# Designing a nanobody against PTS Man IIB, one edit at a time

The target is PTS Man IIB, from Bacillota: MISHYRVDMRVVHGQTTTILKKKFPLNSIIVIDDEIAKDKQMIRLYANTVSGGIKVIVLNTERGFANLKKAEDSKLNYFIIMKTPLTMKKLIQMGYKFKGVVTIGQQFIRDDAPSYLKSVGNTEDEWEAIEYSHNHGTNIVFDPSCKFENISYEKAKTEHDKVMNS

The starting binder is a nanobody, numbered sequentially along the chain: QVQLQESGGGLVQPGGSLRLSCAASGLTFSIYAVSWYRQAPGKERELVATTSRSGKWIQYADSVKGRFTISRDNAKNTVSLQMNSLKPEDTAVYYCNLKRYGYDGLVDYWGQGTQVTVSS

Predicted complex (target, then binder):
Amino acid sequence: MISHYRVDMRVVHGQTTTILKKKFPLNSIIVIDDEIAKDKQMIRLYANTVSGGIKVIVLNTERGFANLKKAEDSKLNYFIIMKTPLTMKKLIQMGYKFKGVVTIGQQFIRDDAPSYLKSVGNTEDEWEAIEYSHNHGTNIVFDPSCKFENISYEKAKTEHDKVMNS
Amino acid sequence: QVQLQESGGGLVQPGGSLRLSCAASGLTFSIYAVSWYRQAPGKERELVATTSRSGKWIQYADSVKGRFTISRDNAKNTVSLQMNSLKPEDTAVYYCNLKRYGYDGLVDYWGQGTQVTVSS
Repeated sequence: MISHYRVDMRVVHGQTTTILKKKFPLNSIIVIDDEIAKDKQMIRLYANTVSGGIKVIVLNTERGFANLKKAEDSKLNYFIIMKTPLTMKKLIQMGYKFKGVVTIGQQFIRDDAPSYLKSVGNTEDEWEAIEYSHNHGTNIVFDPSCKFENISYEKAKTEHDKVMNS
Repeated sequence: QVQLQESGGGLVQPGGSLRLSCAASGLTFSIYAVSWYRQAPGKERELVATTSRSGKWIQYADSVKGRFTISRDNAKNTVSLQMNSLKPEDTAVYYCNLKRYGYDGLVDYWGQGTQVTVSS
């Protein structure tokens, strides 16, 4: 069972995980990210961030794609966490169909990633990945504060377009 | 093979102008955001200007706003920095940087740099 899909640059964050497990059943977390999958120190950090017997599994994009069906069919409850919307687009291009709402959490402001919502900034490639995913049937909401306010894709697109037109 | 070549640096008097250019080859230029960075002796490298891959979004450092203009030509694989009203504080090595975030990590390229010296 996959109980939650999330894109969040904090990846596995203790306060966010504590809040989310009160709303969504959780036994294990799958992180899908090519850079994190190579970083043993970061993997250990994420594993130590969660408690209560929750397992953290880090997979690169190819292994993540290969294991998503198994997670869907398991009797255990999984969170699927991606760092960047580029991973979400890549999984869709490989043929994955998301079976529920994907929540966009925090996306850091960077030199080429202007803010269009509080705590949400994306490069053009990252925004196009969100738009691609939406246009290919993925239901996307934005909740960077983790308060379940769930800003719609259409509202986020309006705010994004205002920033790009200024 | 990827190559970035900056040009247009030199010595100029205060209040003068220079136009920097960066020519890119060996890659698909239009998929990269392009930035100019600068580094003065003994200082950290700092952002001067950036333009998104489409050119729709542009950012300038506060110290150069109104004086510098970044532009890109995706058909010619070039980016330019028009620098007007130059000050001694603008003296630095200027670097062209191409940057793209992929699902498999950050890919970026740096030029070798071009010296700009503003002195009377």

Every structure and every outcome below is a model's prediction; nothing here has been measured in a lab.

## 1. I31G and Y101R

What happens when I31 in CDR1 becomes glycine and Y101 in CDR3 becomes arginine? Together, the edits are predicted to boost binding by a large margin, and both carry forward into the template. I31 only grazes the target's D125, and G31 makes no lasting contact. Y101 lies against the target's R110 and T123; R101 keeps both neighbors and adds D112, with a salt bridge. The likely gain is that opposite-charge pairing, even with the target's R110 close by as a like charge. The pair was not separated, so the credit is shared.

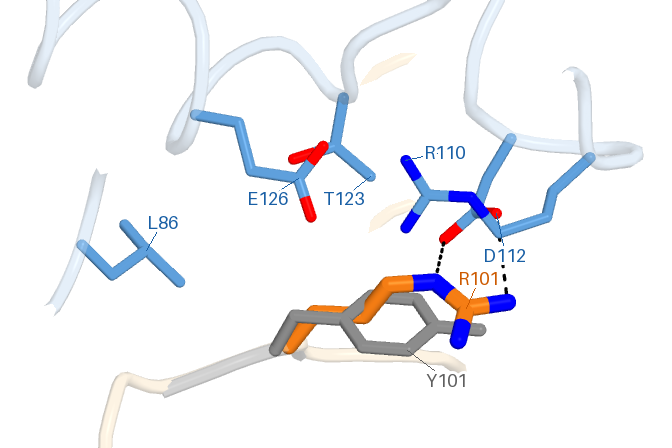
Y101R beside the target's R110, D112 and T123, with the old side chain in gray, the new one in orange and the target's residues in blue. In every panel, a dashed line is a polar contact in that particular model; some don't hold up in repeat predictions, and the text doesn't count them.

## 2. S52N and S54R

Can two CDR2 serines give way to larger polar side chains, S52→N and S54→R? This variant ranks far worse, and the template stays as it was. In the template, S52 rests on the target's E124, while S54 hydrogen-bonds to E124 through both its side chain and its backbone. The model finds no reliable placement for either new residue. Perhaps the added bulk doesn't fit where two small serines sit, but the variant can't say which edit matters more.

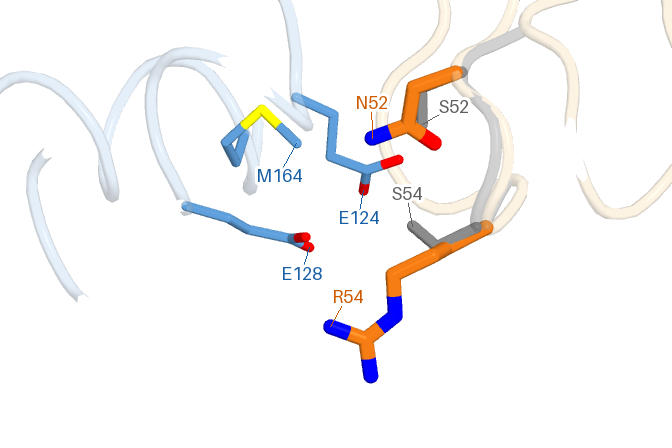
S52N and S54R, laid onto the earlier design's pose, near the target's E124, E128 and M164.

## 3. S52G, R101Y and D104E

What if S52 in CDR2 loses its side chain, while in CDR3 R101 returns to tyrosine and D104 lengthens to glutamate? Predicted binding is much weaker, and none of the three edits is kept. S52 had touched the target's E124, R101 had bridged to D112, and D104 had lightly brushed D34 and E35. No new contact can be read with confidence. Losing the positive charge at 101 is a plausible contributor, since tyrosine can't form that salt bridge, but three edits moved at once.

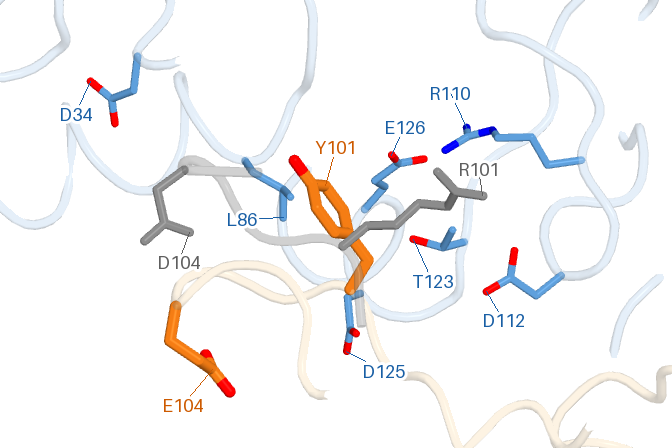
R101Y and D104E near the target's D34, R110, D112 and T123.

## 4. R101S, Y103N and G105S

Could three small or polar residues serve in CDR3: R101→S, Y103→N and G105→S? The combination is predicted to diminish binding greatly, so the template is unchanged. R101's salt bridge to the target's D112 disappears, and S101 settles against T123 and D125 instead. Y103 had covered D34, L86 and K90; N103 just grazes E35 and L86. G105 had only a glancing contact with E35, and S105 has none that lasts. The shared inference is lost charge and lost aromatic surface, in proportions this variant can't reveal.

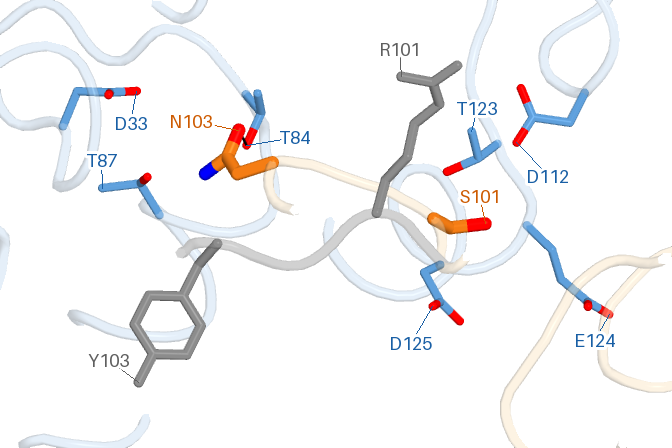
R101S and Y103N near the target's D112, T123, E124 and D125.

## 5. S52K, R53Y and Y103N

Does it help to move the positive charge within CDR2, with S52→K and R53→Y, while Y103 in CDR3 becomes asparagine? This variant ranks far worse and is set aside. The template's R53 forms salt bridges with the target's D125 and E128, and its backbone hydrogen-bonds to E124. Y103 lies on D34, L86 and K90. All three new residues lack a dependable modelled position. A tyrosine at 53 can't replace arginine's charge, which may be part of the problem, though the edits aren't separated.

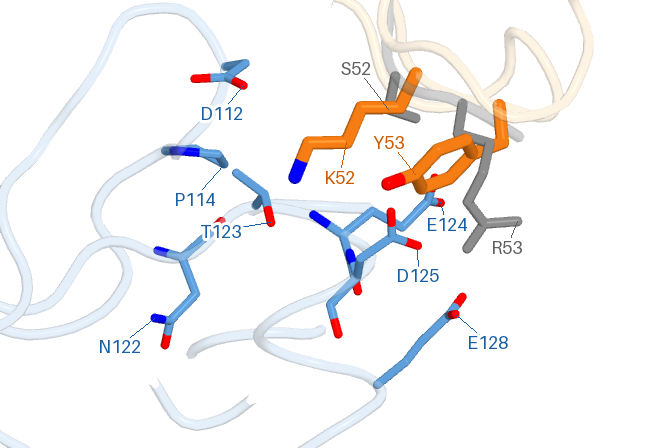
S52K and R53Y, laid onto the earlier design's pose, near the target's E124, D125 and E128.

## 6. W57R

Can a charged side chain replace the large aromatic one at position 57 in CDR2? With this single edit, W57→R, predicted binding is far weaker, and W57 stays in the template. The tryptophan covers the target's D112, P114 and M164. Arginine might be drawn to the acidic D112, but the model gives it no trustworthy placement. A reasonable inference is that arginine can't replace the broad nonpolar surface that tryptophan offers P114 and M164.

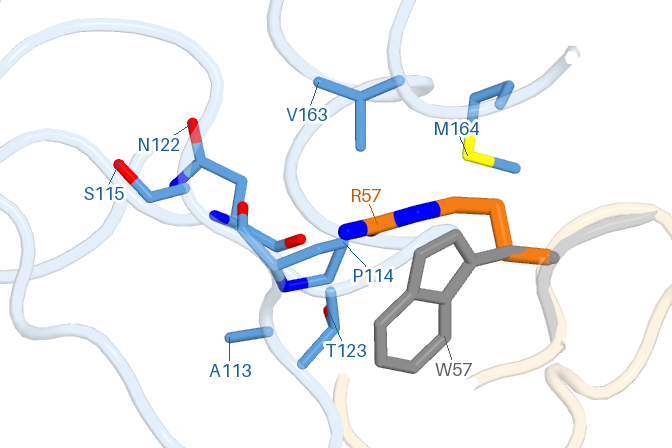
W57R, laid onto the earlier design's pose, near the target's P114, V163 and M164.

## 7. R53K

Does it matter which positive side chain sits at position 53 in CDR2? R53→K is predicted to improve binding by a large margin, and K53 joins the template. Lysine keeps what arginine had: the backbone hydrogen bond to the target's E124, the contact with D125, and salt bridges with D125 and E128. Elsewhere, the binder's Y103 regains contact with T61. The preserved charge explains why the swap is tolerated, but these contacts don't explain why the gain is so large.

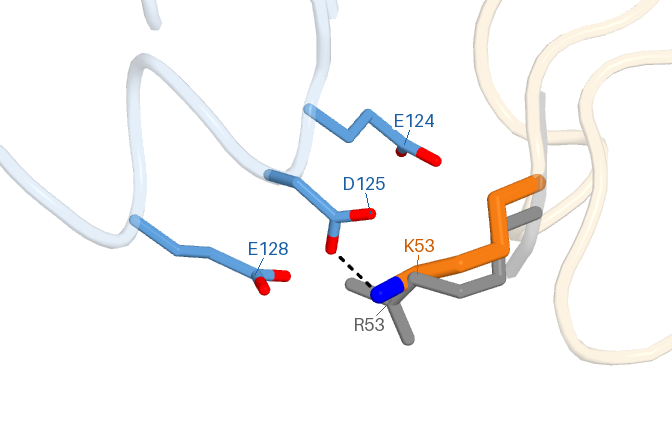
R53K near the target's E124, D125 and E128.

## 8. K56R

What does the opposite exchange, lysine to arginine, do at position 56 in CDR2? K56→R ranks about level with the template, so it isn't carried forward. Both side chains lie against the target's M164, and no other contact changes. The two are long and positively charged, which fits their near-equal ranking.

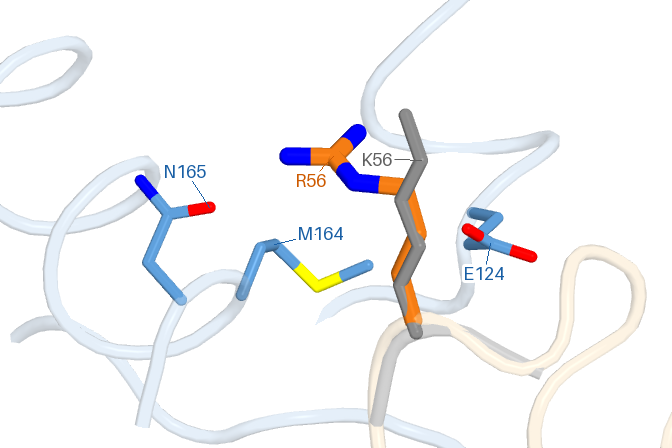
K56R near the target's E124, M164 and N165.

## 9. V34A, K56R and V107D

What if K56→R is combined with V34→A in CDR1 and V107→D in CDR3? This variant ranks better, a plain gain, and all three edits enter the template. R56 still rests on the target's M164, as K56 did. Positions 34 and 107 have no lasting contact with the target before or after. Since K56R alone made little difference, the gain probably depends on V34A, V107D or the combination. The contacts don't show how.

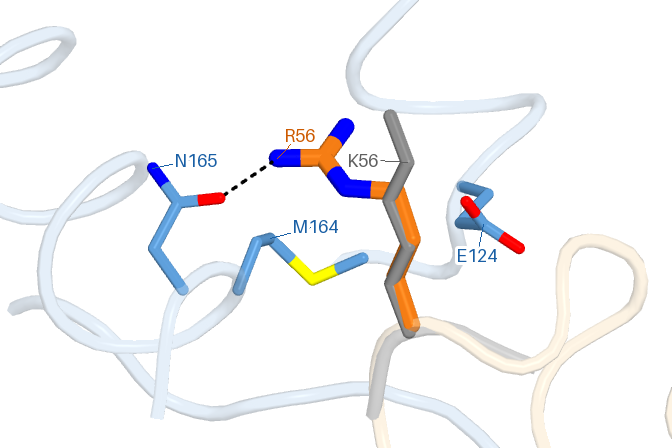
K56R, as part of the triple edit, near the target's E124, M164 and N165.

## 10. S52R and R101T

Can an arginine in CDR2 make up for one removed from CDR3, through S52→R and R101→T? The pair is predicted to impair binding severely, and the template holds. There are new contacts: R52's side chain hydrogen-bonds to the backbone of the target's N122 and touches E124 and M164, while T101 hydrogen-bonds to T123 and D125. But R101's salt bridge to D112 is gone, S54 loses its hydrogen bonds to E124, and R56 leaves M164. The new polar contacts apparently don't compensate, though the share of each edit is unknown.

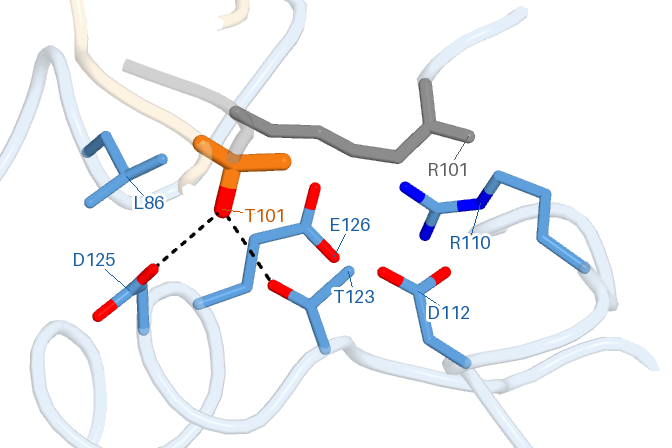
R101T near the target's R110, D112, T123 and D125.

## 11. R101E, G105K and L106N

What if the charge at 101 is reversed, R101→E, alongside G105→K and L106→N in CDR3? Predicted binding drops sharply, and the edits are dropped. R101 had paired with the target's D112, whereas G105 and L106 had only slight contact with E35. The model is unsure where any of the replacements sit. Glutamate would bring a negative charge toward the negative D112, a likely source of repulsion, but the neighboring edits may contribute too.

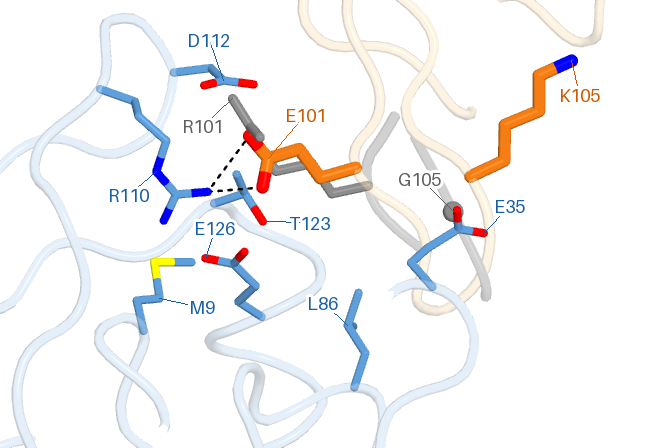
R101E and G105K near the target's E35, R110, D112 and T123.

## 12. R101V and Y103Q

How do a nonpolar residue at 101 and an uncharged polar one at 103 fare in CDR3? R101→V with Y103→Q ranks far worse, leaving the template in place. V101 touches only the target's T123, without the salt bridge to D112. Q103 gains a hydrogen bond to D34 and stays on L86 and K90, but loses T61. Binder residues K99 and D104 also lose their contacts with D112 and D34. Valine has no charge to offer D112, which probably hurts, while the effect of Q103 alone remains open.

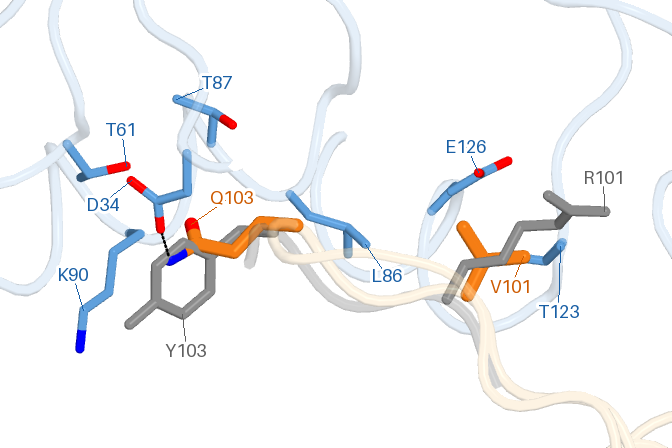
R101V and Y103Q near the target's D34, L86, K90 and T123.

## 13. S54Y, R101Y and G102Y

Would three tyrosines suit this surface: S54→Y in CDR2, with R101→Y and G102→Y in CDR3? This variant is predicted to diminish binding by a wide margin, and nothing carries over. Y54 loses S54's hydrogen bonds to the target's E124 and merely skims E124 and E128. Y101 does hydrogen-bond to D112, but without a salt bridge. Residue 102 has only faint contact with L86 either way. R56 and K99 also let go of M164 and D112. Bulk at 54 and lost charge at 101 are both plausible causes.

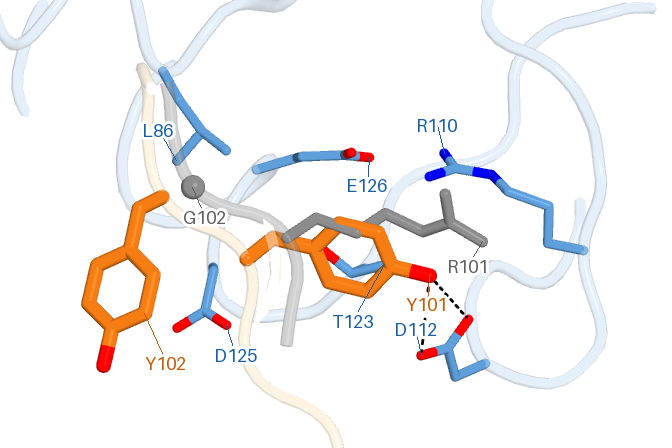
R101Y and G102Y near the target's L86, R110, D112 and T123.

## 14. G31D, K53R and W57Y

What follows from G31→D in CDR1 with K53→R and W57→Y in CDR2? The trio ranks far worse than the template, which stays put. G31 barely meets the target's D125, K53 holds E124, D125 and E128, and W57 covers D112, P114 and M164. None of the new side chains has a position worth trusting. An aspartate near the acidic D125 could be unfavorable, and tyrosine offers less aromatic surface than tryptophan, but the loss can't be divided among the three.

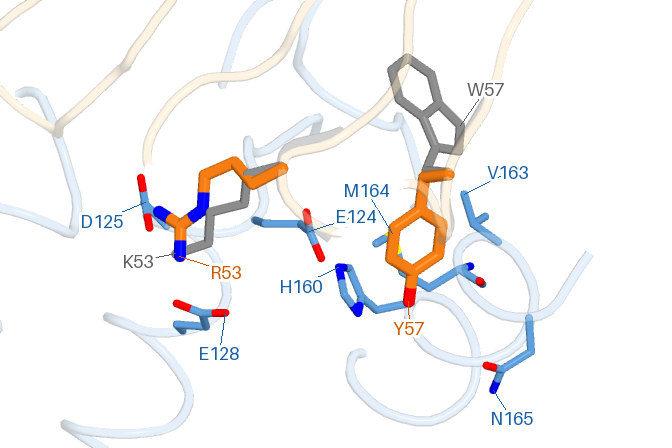
K53R and W57Y, laid onto the earlier design's pose, near the target's E124, D125, E128 and M164.

## 15. R101Y and D108E

How does tyrosine at 101 perform when its only companion is D108→E, also in CDR3? Predicted binding is weaker, a plain loss rather than a large one, and the template is kept. Y101 touches the target's R110 and T123 but gives up D112 and its salt bridge. Position 108 has no lasting target contact in either form. W57 gains D111, while R56 and K99 lose M164 and D112. The missing charge pair at 101 is the likeliest reason, though D108E isn't ruled out.

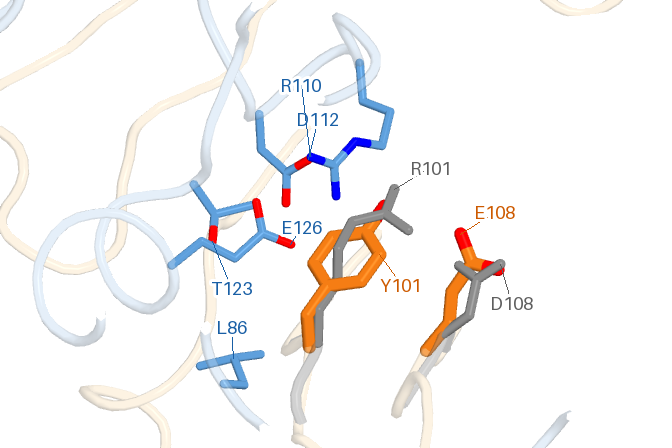
R101Y and D108E near the target's R110, D112 and T123.

## 16. R101L

Can a nonpolar side chain hold position 101 without any other edit? R101→L alone is predicted to impair binding greatly, so R101 stays. The arginine's contacts with the target's R110, D112 and T123 have no dependable replacement in the model. Because this is a single edit, the loss belongs to position 101, and it fits the idea that D112 favors a positive partner over a greasy one.

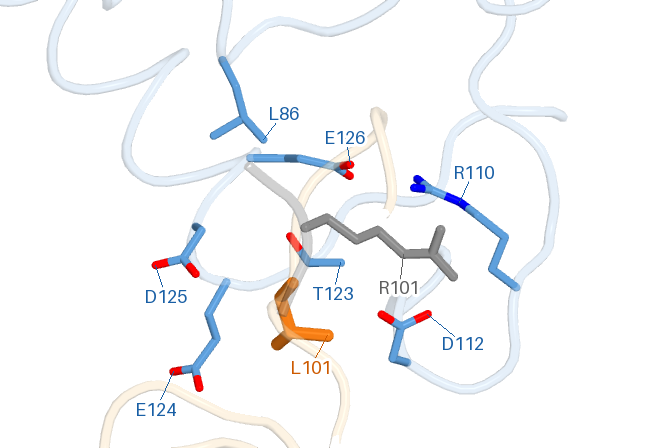
R101L, laid onto the earlier design's pose, near the target's R110, D112, T123 and D125.

## 17. W57Y and R101K

What if both positions change to close relatives, W57→Y in CDR2 and R101→K in CDR3? Predicted binding is far weaker, and neither edit is adopted. W57 had covered the target's D112, P114 and M164, and R101 had bridged to D112; neither replacement is placed reliably. Lysine keeps the positive charge, so charge alone doesn't rescue this pair. Whether the smaller ring, the different cation or both are to blame is unresolved.

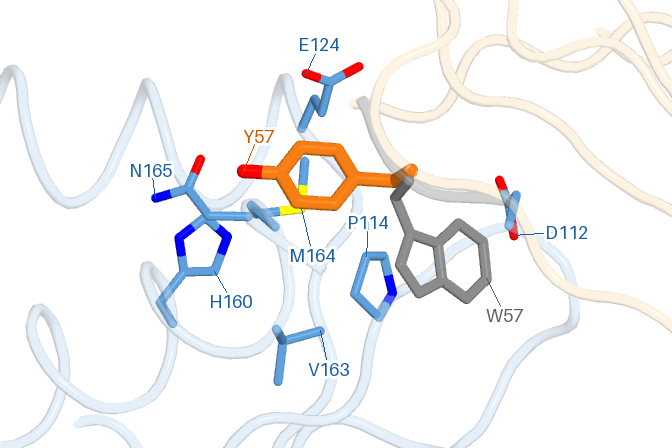
W57Y, laid onto the earlier design's pose, near the target's D112, P114 and M164.

## The best design

The best design is the template left by the ninth variant, which is the start plus I31G, V34A, R53K, K56R, Y101R and V107D. It is predicted to bind far better than the start: QVQLQESGGGLVQPGGSLRLSCAASGLTFSGYAASWYRQAPGKERELVATTSKSGRWIQYADSVKGRFTISRDNAKNTVSLQMNSLKPEDTAVYYCNLKRRGYDGLDDYWGQGTQVTVSS

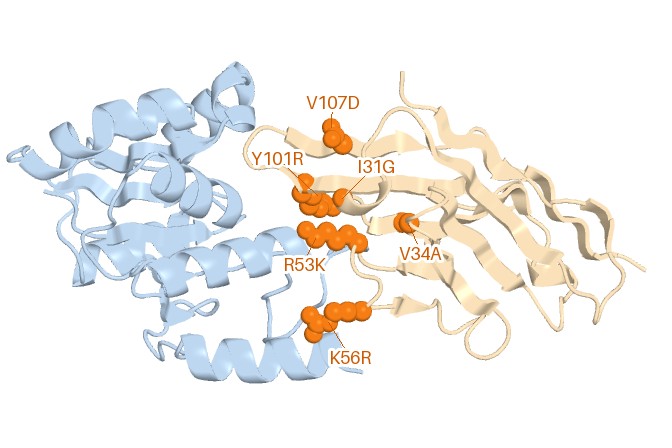
The whole final complex, with the target in pale blue, the binder in pale orange and the side chains that differ from the start as orange spheres.

## What this target wants from a binder

The predictions favor a binder that meets acidic patches with positive charge and covers the nonpolar spots between them with aromatic rings.

At position 101, they favor arginine, which pairs with the target's D112. Every replacement tried there ranks worse, but only leucine was tested alone; lysine came with W57Y, so its own merit is open. At 53, a positive side chain suits D125 and E128, and lysine is favored over arginine in a direct swap. At 56, lysine and arginine look interchangeable against M164.

At 57, tryptophan is favored over D112, P114 and M164. Arginine clearly fails in the predictions, while tyrosine has failed only in company. At 103, tyrosine covers D34, T61, L86 and K90; asparagine and glutamine appear only in losing combinations, so the case for tyrosine is suggestive.

The serines at 52 and 54 sit close to E124. Every variant that changes either one ranks far worse, but always with other edits, so keeping them is the cautious choice. Also best avoided are nonpolar or negative side chains at 101 and the loss of the aromatic ring at 57. Finally, V34A and V107D came with a gain that no contact explains, a reminder that contacts don't tell the whole story.